User: The target is a bacterial Zn-dependent hydrolase.

Target sequence: MTWPVTLATRRVSGYPAYRLPSTVFSQESPLKIKWLAHAAFLIEGDGLRIITDPYEPNDIINLPPILEHADIVVRSSDDDEAHCFVGTIPEGFELVTATEIVEHGVTVRGVKIDAIWSQESLIHKEVVRDNAMYRFTLEGVNIAHLGDVGNPLTKKQLDALAGVDVLLTLVGGPPTIELDDLDKVIDTIRPKIIIPMHYRIPGPRFFMLPVTEFLSRYPAEIIHRPDSSEIEVSRNTLPDRPQIYVLQPALAGQSS

Starting binder: MTKEQILKKIVEAVTWLVENGGEEDAQMIRNAPKDLRYYAKKMASGTANKSQMEHFLSFLREQM

Co-folded model of the target and the binder:
């Protein structure tokens, strides 16, 4: 069951999936998108569970371990502990490192995953590492994850992100992409749904801007703050213009 | 506060963390000179965001 993303159904207990209002056309399996924390999402569709950019639960990241089962884990690089650590994820997944597939992509478990080369910040990082953004389709919904990109996007990179329905994007500012440059990405590719990630939440012991710095750039009418760590998205109910969904991080924000 | 006052307080907080911080603070301190340089550069160019600087100061104070 799916609903247009422009209508919110409030839920007051726990973290139930936020459901878009449904229309009665045909049977359809919704895509489920759950923000775990930082850049890590659990995405369910087409009978598969995909985890993006898992973090290491060390003293600097300072977030609980990711213990979700997955069929596929996709990561933007292989040497950034905030984006590539699989050690707590139960065995049985296929691992995809986006920097390794830029030339041709890869198909795993019937999912085509494409990558777009990027880099960490050339300005704010002393040691600059290679990175890649990546995209794939589940339940007919095209999803992109911007990884840990640190610089303005070129025309070639923007062209490669054309047709994205759901954008999972870092909004914590330097040393990641500046918010002014991120605005240009969003204005160019015009995703239907934007889910902020990689911003200040309770836990991490490194600096990031709060999500409010990103949100203040956009009209309040397109900003949704469901009381949930997850939403359901259907191909048939995607909004006709960009909408921002600020999810609760499932693995953060608990008082100690 | 003015942007200049915020920057002064950021420098004071970094100095305190250098002198008094623990191991986790030491790693964060090693990155702070680049962050100070970044915000100082934005301030000098007229593009400094006062709110961003206030958030950075708040973060540093949480480590103290």
């Amino acid at each position: 069951m799916t609903w247009p993303v422009t209508l919110a159904t409030r839920r007051v207990s726990g973290y139930p999936a936020y459901r878009l209002p449904s229309t009665v056309f045909s049977q359809e399996s919704p895509l489920k998108i759950k923000w775990l924390a930082h850049a890590a999402f659990l995405i369910e569709g087409d009978g598969l569970r995909i985890i993006t950019d898992p973090y290491e639960p060390n003293d600097i990241i300072n977030l609980p371990p990711i213990l979700e089962h997955a069929d596929i884990v996709v990561r933007s690089s292989d040497d950034d502990e905030a984006h590539c650590f699989v050690g707590t994820i139960p065995e049985g997944f296929e691992l995809v490192t986006a920097t390794e597939i830029v030339e041709h992509g890869v198909t795993v478990r019937g999912v085509k995953i494409d990558a777009i080369w990027s880099q960490e910040s050339l300005i704010h990082k002393e040691v600059v590492r290679d990175n890649a953004m990546y995209r794939f389709t589940l339940e007919g919904v095209n999803i992109a994850h911007l990884g840990d990109v640190g610089n303005p996007l070129t025309k070639k990179q923007l062209d490669a992100l054309a047709g994205v329905d759901v954008l999972l994007t870092l909004v914590g500012g330097p040393p990641t992409i500046e918010l002014d440059d991120l605005d240009k990405v969003i204005d160019t590719i015009r995703p239907k749904i934007i889910i902020p990630m990689h911003y200040r939440i309770p836990g991490p012991r490194f600096f990031m801007l709060p999500v409010t710095e990103f949100l203040s750039r956009y009209p309040a009418e397109i900003i949704h703050r469901p009381d949930s760590s997850e939403i359901e998205v259907s191909r048939n109910t995607l909004p006709d213009r960009p909408q921002i969904y600020v999810l609760q991080p499932a693995l953060a924000g608990q008082s100690s | 506060m003015t942007k200049e006052q915020i920057l002064k307080k950021i420098v004071e907080a970094v100095t305190w963390l250098v002198e008094n911080g623990g191991e986790e603070d030491a790693q964060m301190i090693r990155n702070a000179p680049k962050d100070l340089r970044y915000y100082a550069k934005k301030m000098a160019s007229g593009t400094a965001n006062k709110s961003q600087m206030e958030h950075f100061l708040s973060f540093l104070r949480e480590q103290m």

Advisor: All structures and outcomes here are computed predictions and may not reflect real binding.

User: Round one swaps binder Gln27 to Ile, Tyr39 to Ile, Lys42 to Met and Phe59 to Trp. On the target, Gln27 grazes Ile60, Tyr39 grazes Phe207, Lys42 salt-bridges Glu178, and Phe59 rests against Arg205, Phe206 and Phe207. Does the grip weaken or strengthen?

Advisor: It is predicted to weaken, so the starting design remains the baseline. No reliable pose emerges. Losing the salt bridge may contribute, but no single swap can be blamed.

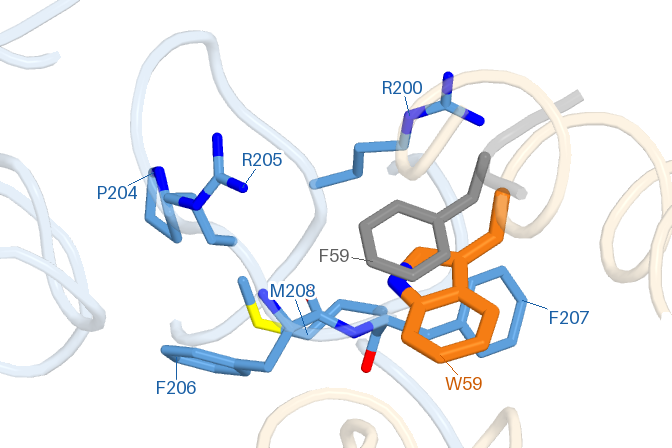
Phe59 to Trp overlaid on the baseline pose, with the old side chain gray, the new one orange, and target residues including Phe206 and Phe207 blue. These views use one predicted model apiece and draw its polar contacts as dashes; some don't hold up in repeat predictions, and the text doesn't count them.

User: Binder Gln5, in the first helix, has no steady target contact. Does Gln5 to Glu strengthen or weaken the complex?

Advisor: It greatly strengthens the modelled complex and becomes the baseline. Glu5 makes no steady contact either. Binder Glu24 no longer sits near the like-charged target Asp59, but the contacts hardly explain so large a gain.

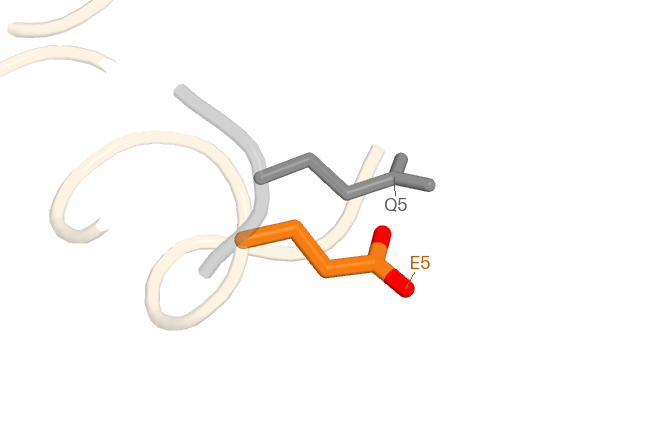
Gln5 to Glu, with no target residue nearby.

User: Binder Tyr38 lies against target His124 and Pro174, Phe59 against Phe206 and Phe207, and Glu62 salt-bridges Arg200. Should I worry that Tyr38 to Arg, Phe59 to Tyr and Glu62 to Asp might wreck binding?

Advisor: Yes, binding is predicted to worsen sharply, and the baseline stays. The binder's placement becomes uncertain. Arginine may fit poorly where a ring lay, and the shorter aspartate may miss target Arg200.

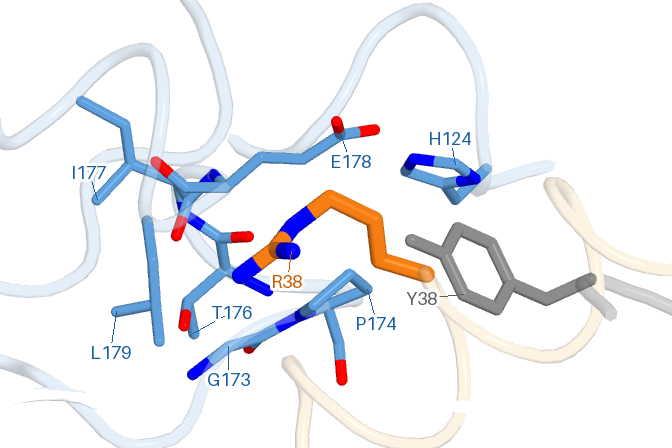
Tyr38 to Arg overlaid on the baseline pose, near target His124, Pro174 and Glu178.

User: Binder Lys34 has no steady partner, while His55 contacts target Phe207, Leu209 and Pro210 and hydrogen-bonds to Glu213. Do Lys34 to Leu and His55 to Asn loosen or tighten the grip?

Advisor: They tighten the predicted grip, and both carry forward. Leu34 brushes target His124 and Glu126, while Asn55 keeps Phe207, Pro210 and the Glu213 bond. Leucine may add a little packing, and a small amide seems sufficient for that bond.

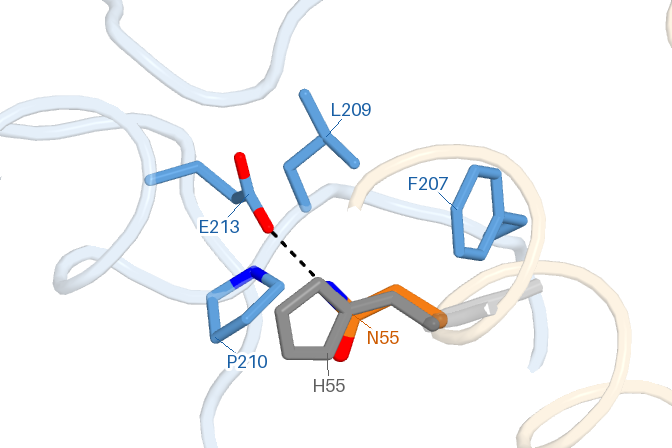
His55 to Asn beside target Phe207, Leu209, Pro210 and Glu213.

User: Next come Ile6 to Val, Arg37 to Lys, Gln52 to Ile and Phe59 to Trp. On the target, Ile6 touches nothing steadily, Arg37 skims Ile123 and His124, Gln52 meets Leu209, and Phe59 meets Arg200, Phe206 and Phe207. Is the complex stronger or weaker?

Advisor: Far weaker in the prediction, so the baseline holds. Without a dependable pose, the contacts cannot say why.

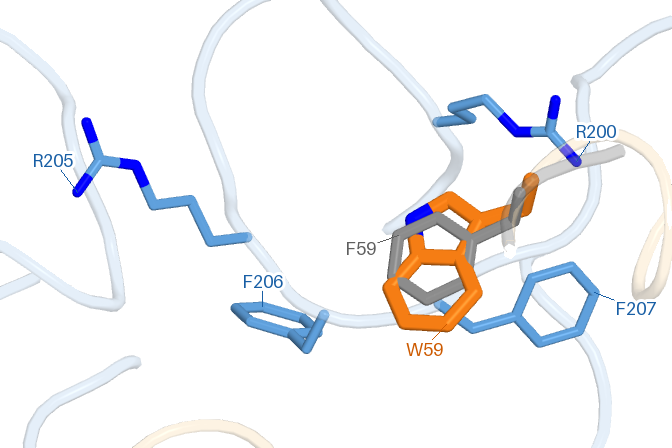
Phe59 to Trp near target Arg200, Phe206 and Phe207.

User: Binder Phe59 sits against target Arg200, Phe206 and Phe207, and Glu62 pairs with Arg200. Are Phe59 to Ile and Glu62 to Ile cause for worry?

Advisor: Yes, predicted binding is much worse, and neither is kept. No clear pose forms, plausibly because a broad aromatic surface and a salt bridge disappear together.

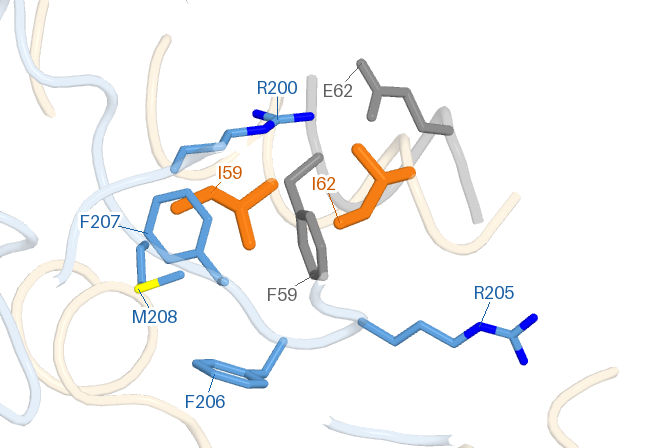
Phe59 to Ile and Glu62 to Ile overlaid on the baseline pose, near target Arg200, Phe206 and Phe207.

User: In the binder's third helix, Gln52 touches target Leu209, Phe59 has those same partners, and Met53 and Ser58 have no steady ones. How do Gln52 to Glu, Met53 to Leu, Ser58 to Glu and Phe59 to Trp affect the grip?

Advisor: They are predicted to strengthen it, giving a new baseline. Trp59 and Glu52 keep the old partners, though Glu52 sits near the like-charged target Glu213. Binder Arg37 gains a hydrogen bond to the target's His124 backbone, and Tyr39 settles against Pro174 and Phe207, while Asn55 leaves Phe207. The second helix may be seated better. Trp59 also appears in two losing rounds, so it cannot take the credit alone.

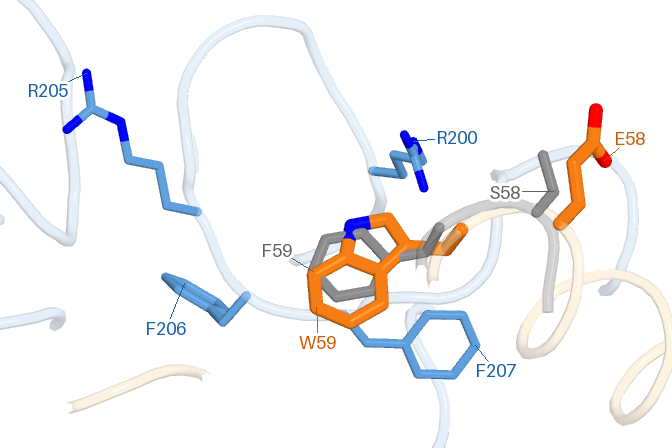
Phe59 to Trp and Ser58 to Glu, with target Arg200, Phe206 and Phe207.

User: Binder Asn49, in a loop, grazes target Glu213; Pro33 and Arg61 lack steady contacts. Do Pro33 to Leu, Asn49 to Asp and Arg61 to Gln strengthen or weaken the complex?

Advisor: They strengthen the computed complex and join the baseline. Leu33 and Gln61 find no steady partners, and Asp49 puts a negative charge near target Glu213. Binder Asn55 regains target Phe207, which may help, but the gain is largely unexplained.

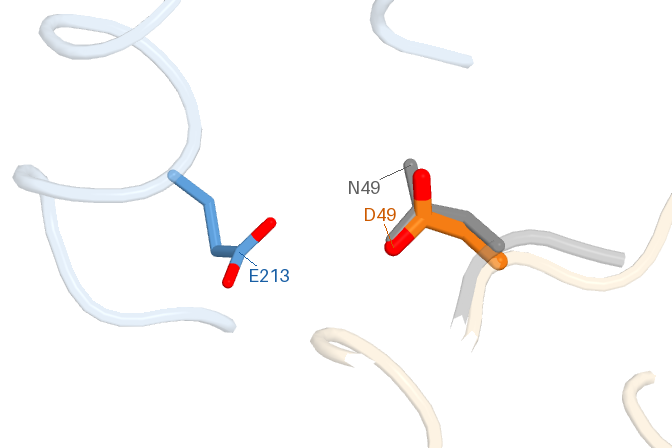
Asn49 to Asp beside target Glu213.

User: Binder Arg37 bonds to the target's His124 backbone, Tyr39 lies against Pro174 and Phe207, and Glu62 now only brushes Arg200. Could Arg37 to Thr, Tyr39 to Met and Glu62 to Trp wreck binding?

Advisor: Yes, expected binding drops steeply, so the baseline stands. Thr37 and Trp62 have no steady contacts, and Met39 keeps only target Phe207. Binder Asp35 also loses its bond to target His124. A loosened second helix probably outweighs the new contacts made by the third.

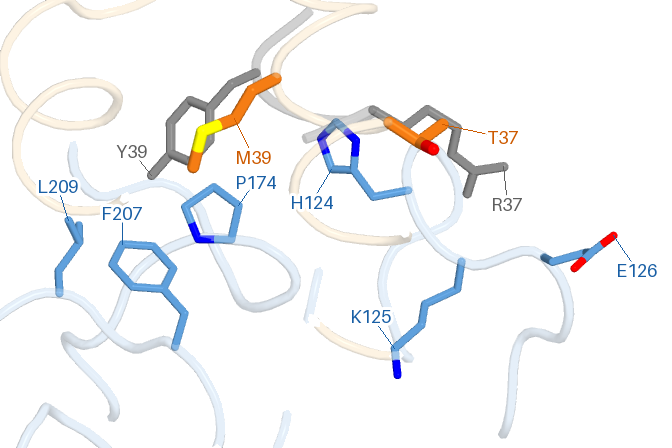
Tyr39 to Met and Arg37 to Thr near target His124, Pro174 and Phe207.

User: Binder Gln27 rests on target Ile60, Leu34 on His124 and Glu126, and Asp35 hydrogen-bonds to His124. Do Gln27 to Ser, Leu34 to Val and Asp35 to Asn weaken or strengthen the grip?

Advisor: They weaken the modelled grip and are dropped. Ser27 keeps target Ile60, but Val34 scarcely reaches His124, and Asn35 trades its bond for contact with Phe207. Binder Tyr38 loses its bond to target Glu178. New contacts from binder Asn31 to target Phe206 and Phe207 apparently cannot compensate.

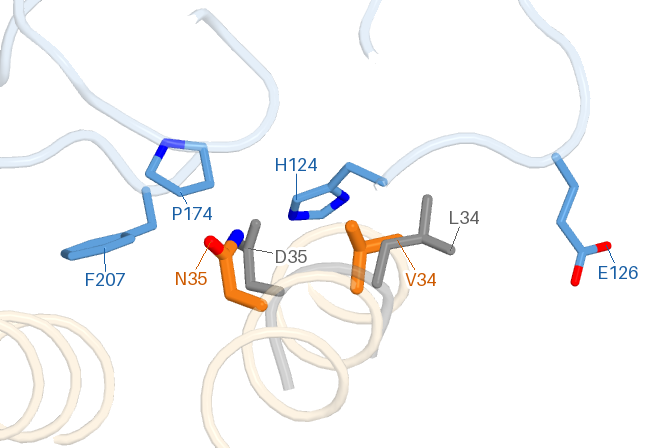
Asp35 to Asn and Leu34 to Val near target His124, Glu126 and Phe207.

User: Binder Arg37 bonds to the target's His124 backbone, Asp49 sits near Glu213, Ser51 hydrogen-bonds to Glu213, and Trp59 covers Phe206 and Phe207. Do Arg37 to Leu, Asp49 to Lys, Ser51 to His and Trp59 to Met strengthen or weaken the complex?

Advisor: They are predicted to weaken it greatly, leaving the baseline in place. No trustworthy pose remains. Disturbing hydrogen bonds and aromatic packing may cost more than relieving charge repulsion returns.

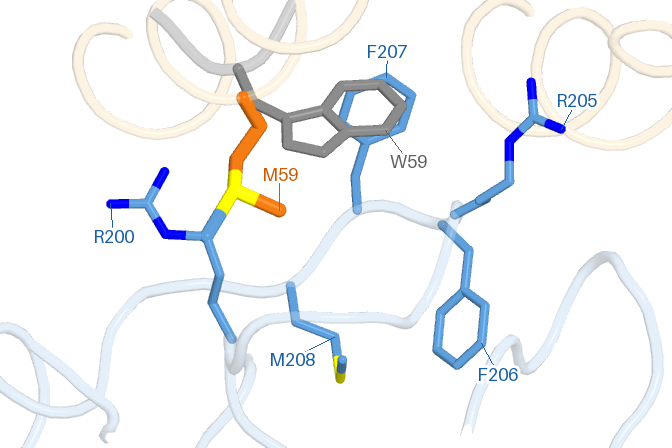
Trp59 to Met near target Arg200, Phe206 and Phe207.

User: Binder Leu34 contacts target His124 and Glu126, Glu52 contacts Leu209, and Met64 has no steady partner. Should Leu34 to Lys, Glu52 to Gln and Met64 to Gln worry me?

Advisor: No, they seem to leave predicted binding alone, and the baseline stays. Lys34 still meets target His124 and Gln52 still meets Leu209, suggesting that contact matters more than charge here.

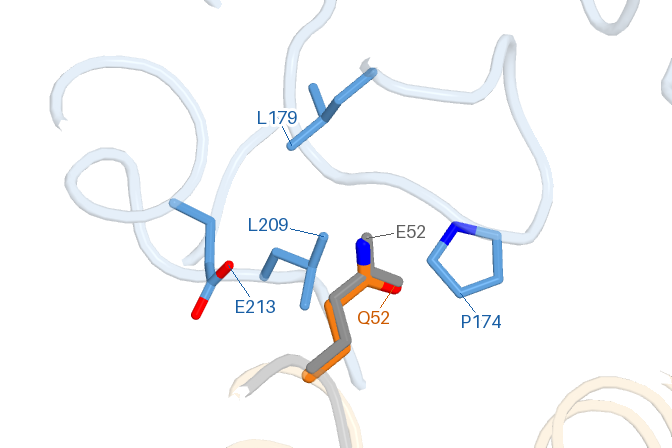
Glu52 to Gln near target Leu209 and Glu213.

User: Binder Asn31 skims target Phe206; Trp16 and Ala44 touch nothing steadily on the target. Do Trp16 to Tyr, Asn31 to Glu and Ala44 to Glu loosen or tighten the grip?

Advisor: Neither, the computed grip is essentially unchanged, and they are not kept. Glu31 skims the same ring and the others stay uninvolved, which likely explains it.

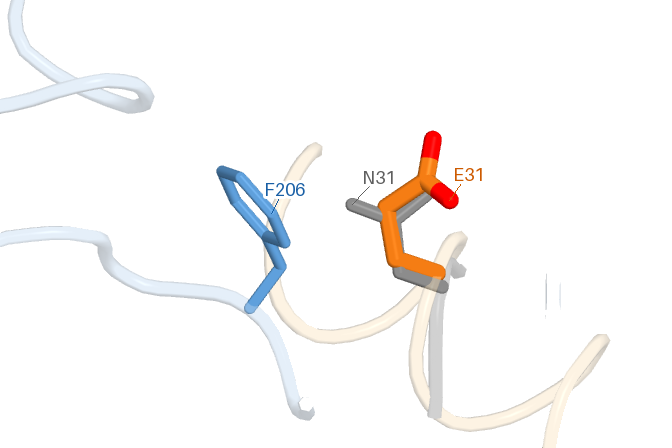
Asn31 to Glu beside target Phe206.

User: Binder Leu7 and Gln61 lack steady target contacts. Do Leu7 to Phe and Gln61 to Glu strengthen or weaken the complex?

Advisor: They are predicted to do neither, so the baseline holds. The likely reason is that neither new side chain engages the target.

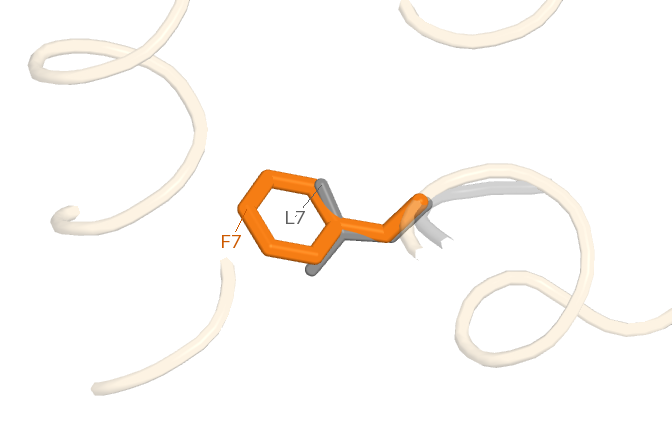
Leu7 to Phe, with no target residue nearby.

User: Binder Asp35 bonds to target His124, Trp59 lies against Phe206 and Phe207, and Glu62 grazes Arg200. Might Asp35 to Ser, Trp59 to Asp and Glu62 to Asp wreck binding?

Advisor: Yes, binding is predicted to worsen severely, and the swaps are discarded. The binder cannot be placed reliably. A small, charged aspartate probably suits the target's phenylalanines poorly, though the other swaps may contribute.

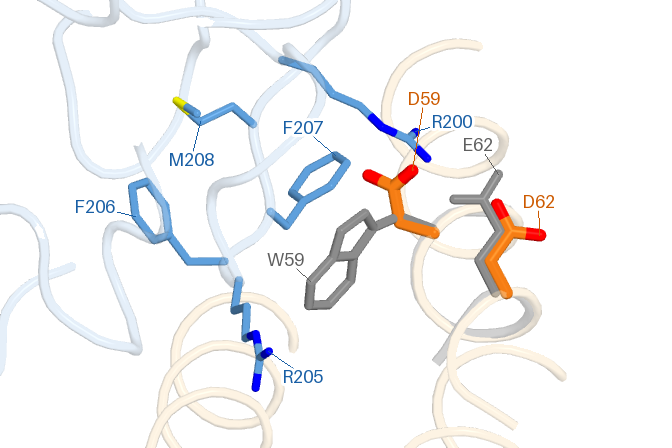
Trp59 to Asp and Glu62 to Asp overlaid on the baseline pose, near target Arg200, Phe206 and Phe207.

User: Which design is best overall?

Advisor: The baseline combining rounds two, four, seven and eight, which has a confidently modelled interface and is predicted to be far better than the start.

Final binder: MTKEEILKKIVEAVTWLVENGGEEDAQMIRNALLDLRYYAKKMASGTADKSELENFLEWLQEQM

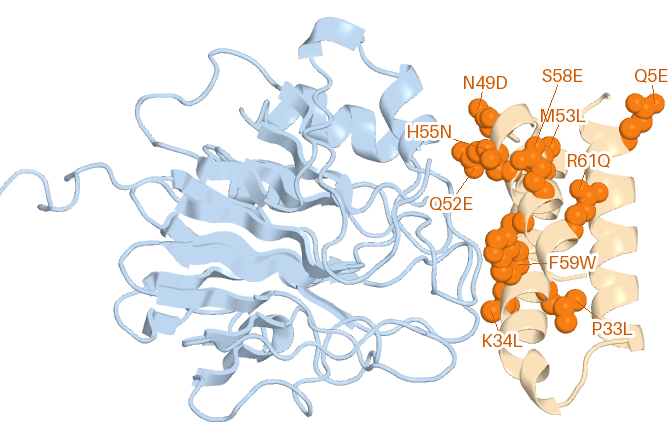
The final complex, with the target pale blue, the binder pale orange and changed side chains as orange spheres.

User: What does this target want from a binder?

Advisor: The predictions favor aromatic packing bordered by polar anchors. Binder Tyr39, Phe56 and Trp or Phe at position 59 gather around target Phe207, while binder Tyr38 lies against target Ile123, His124 and Pro174. Target Glu178 takes a hydrogen bond from Tyr38 and a salt bridge from Lys42. Target His124 takes hydrogen bonds from Asp35 and Arg37, and target Glu213 takes them from the small, polar Ser51 and Asn55.

They disfavor nonaromatic residues at binder position 59, and replacing Asp35, Arg37, Tyr38, Tyr39, Lys42 or Glu62, although all that evidence comes from combined swaps. They also favor keeping binder Glu5, the only swap tested alone, even though it has no steady target contact.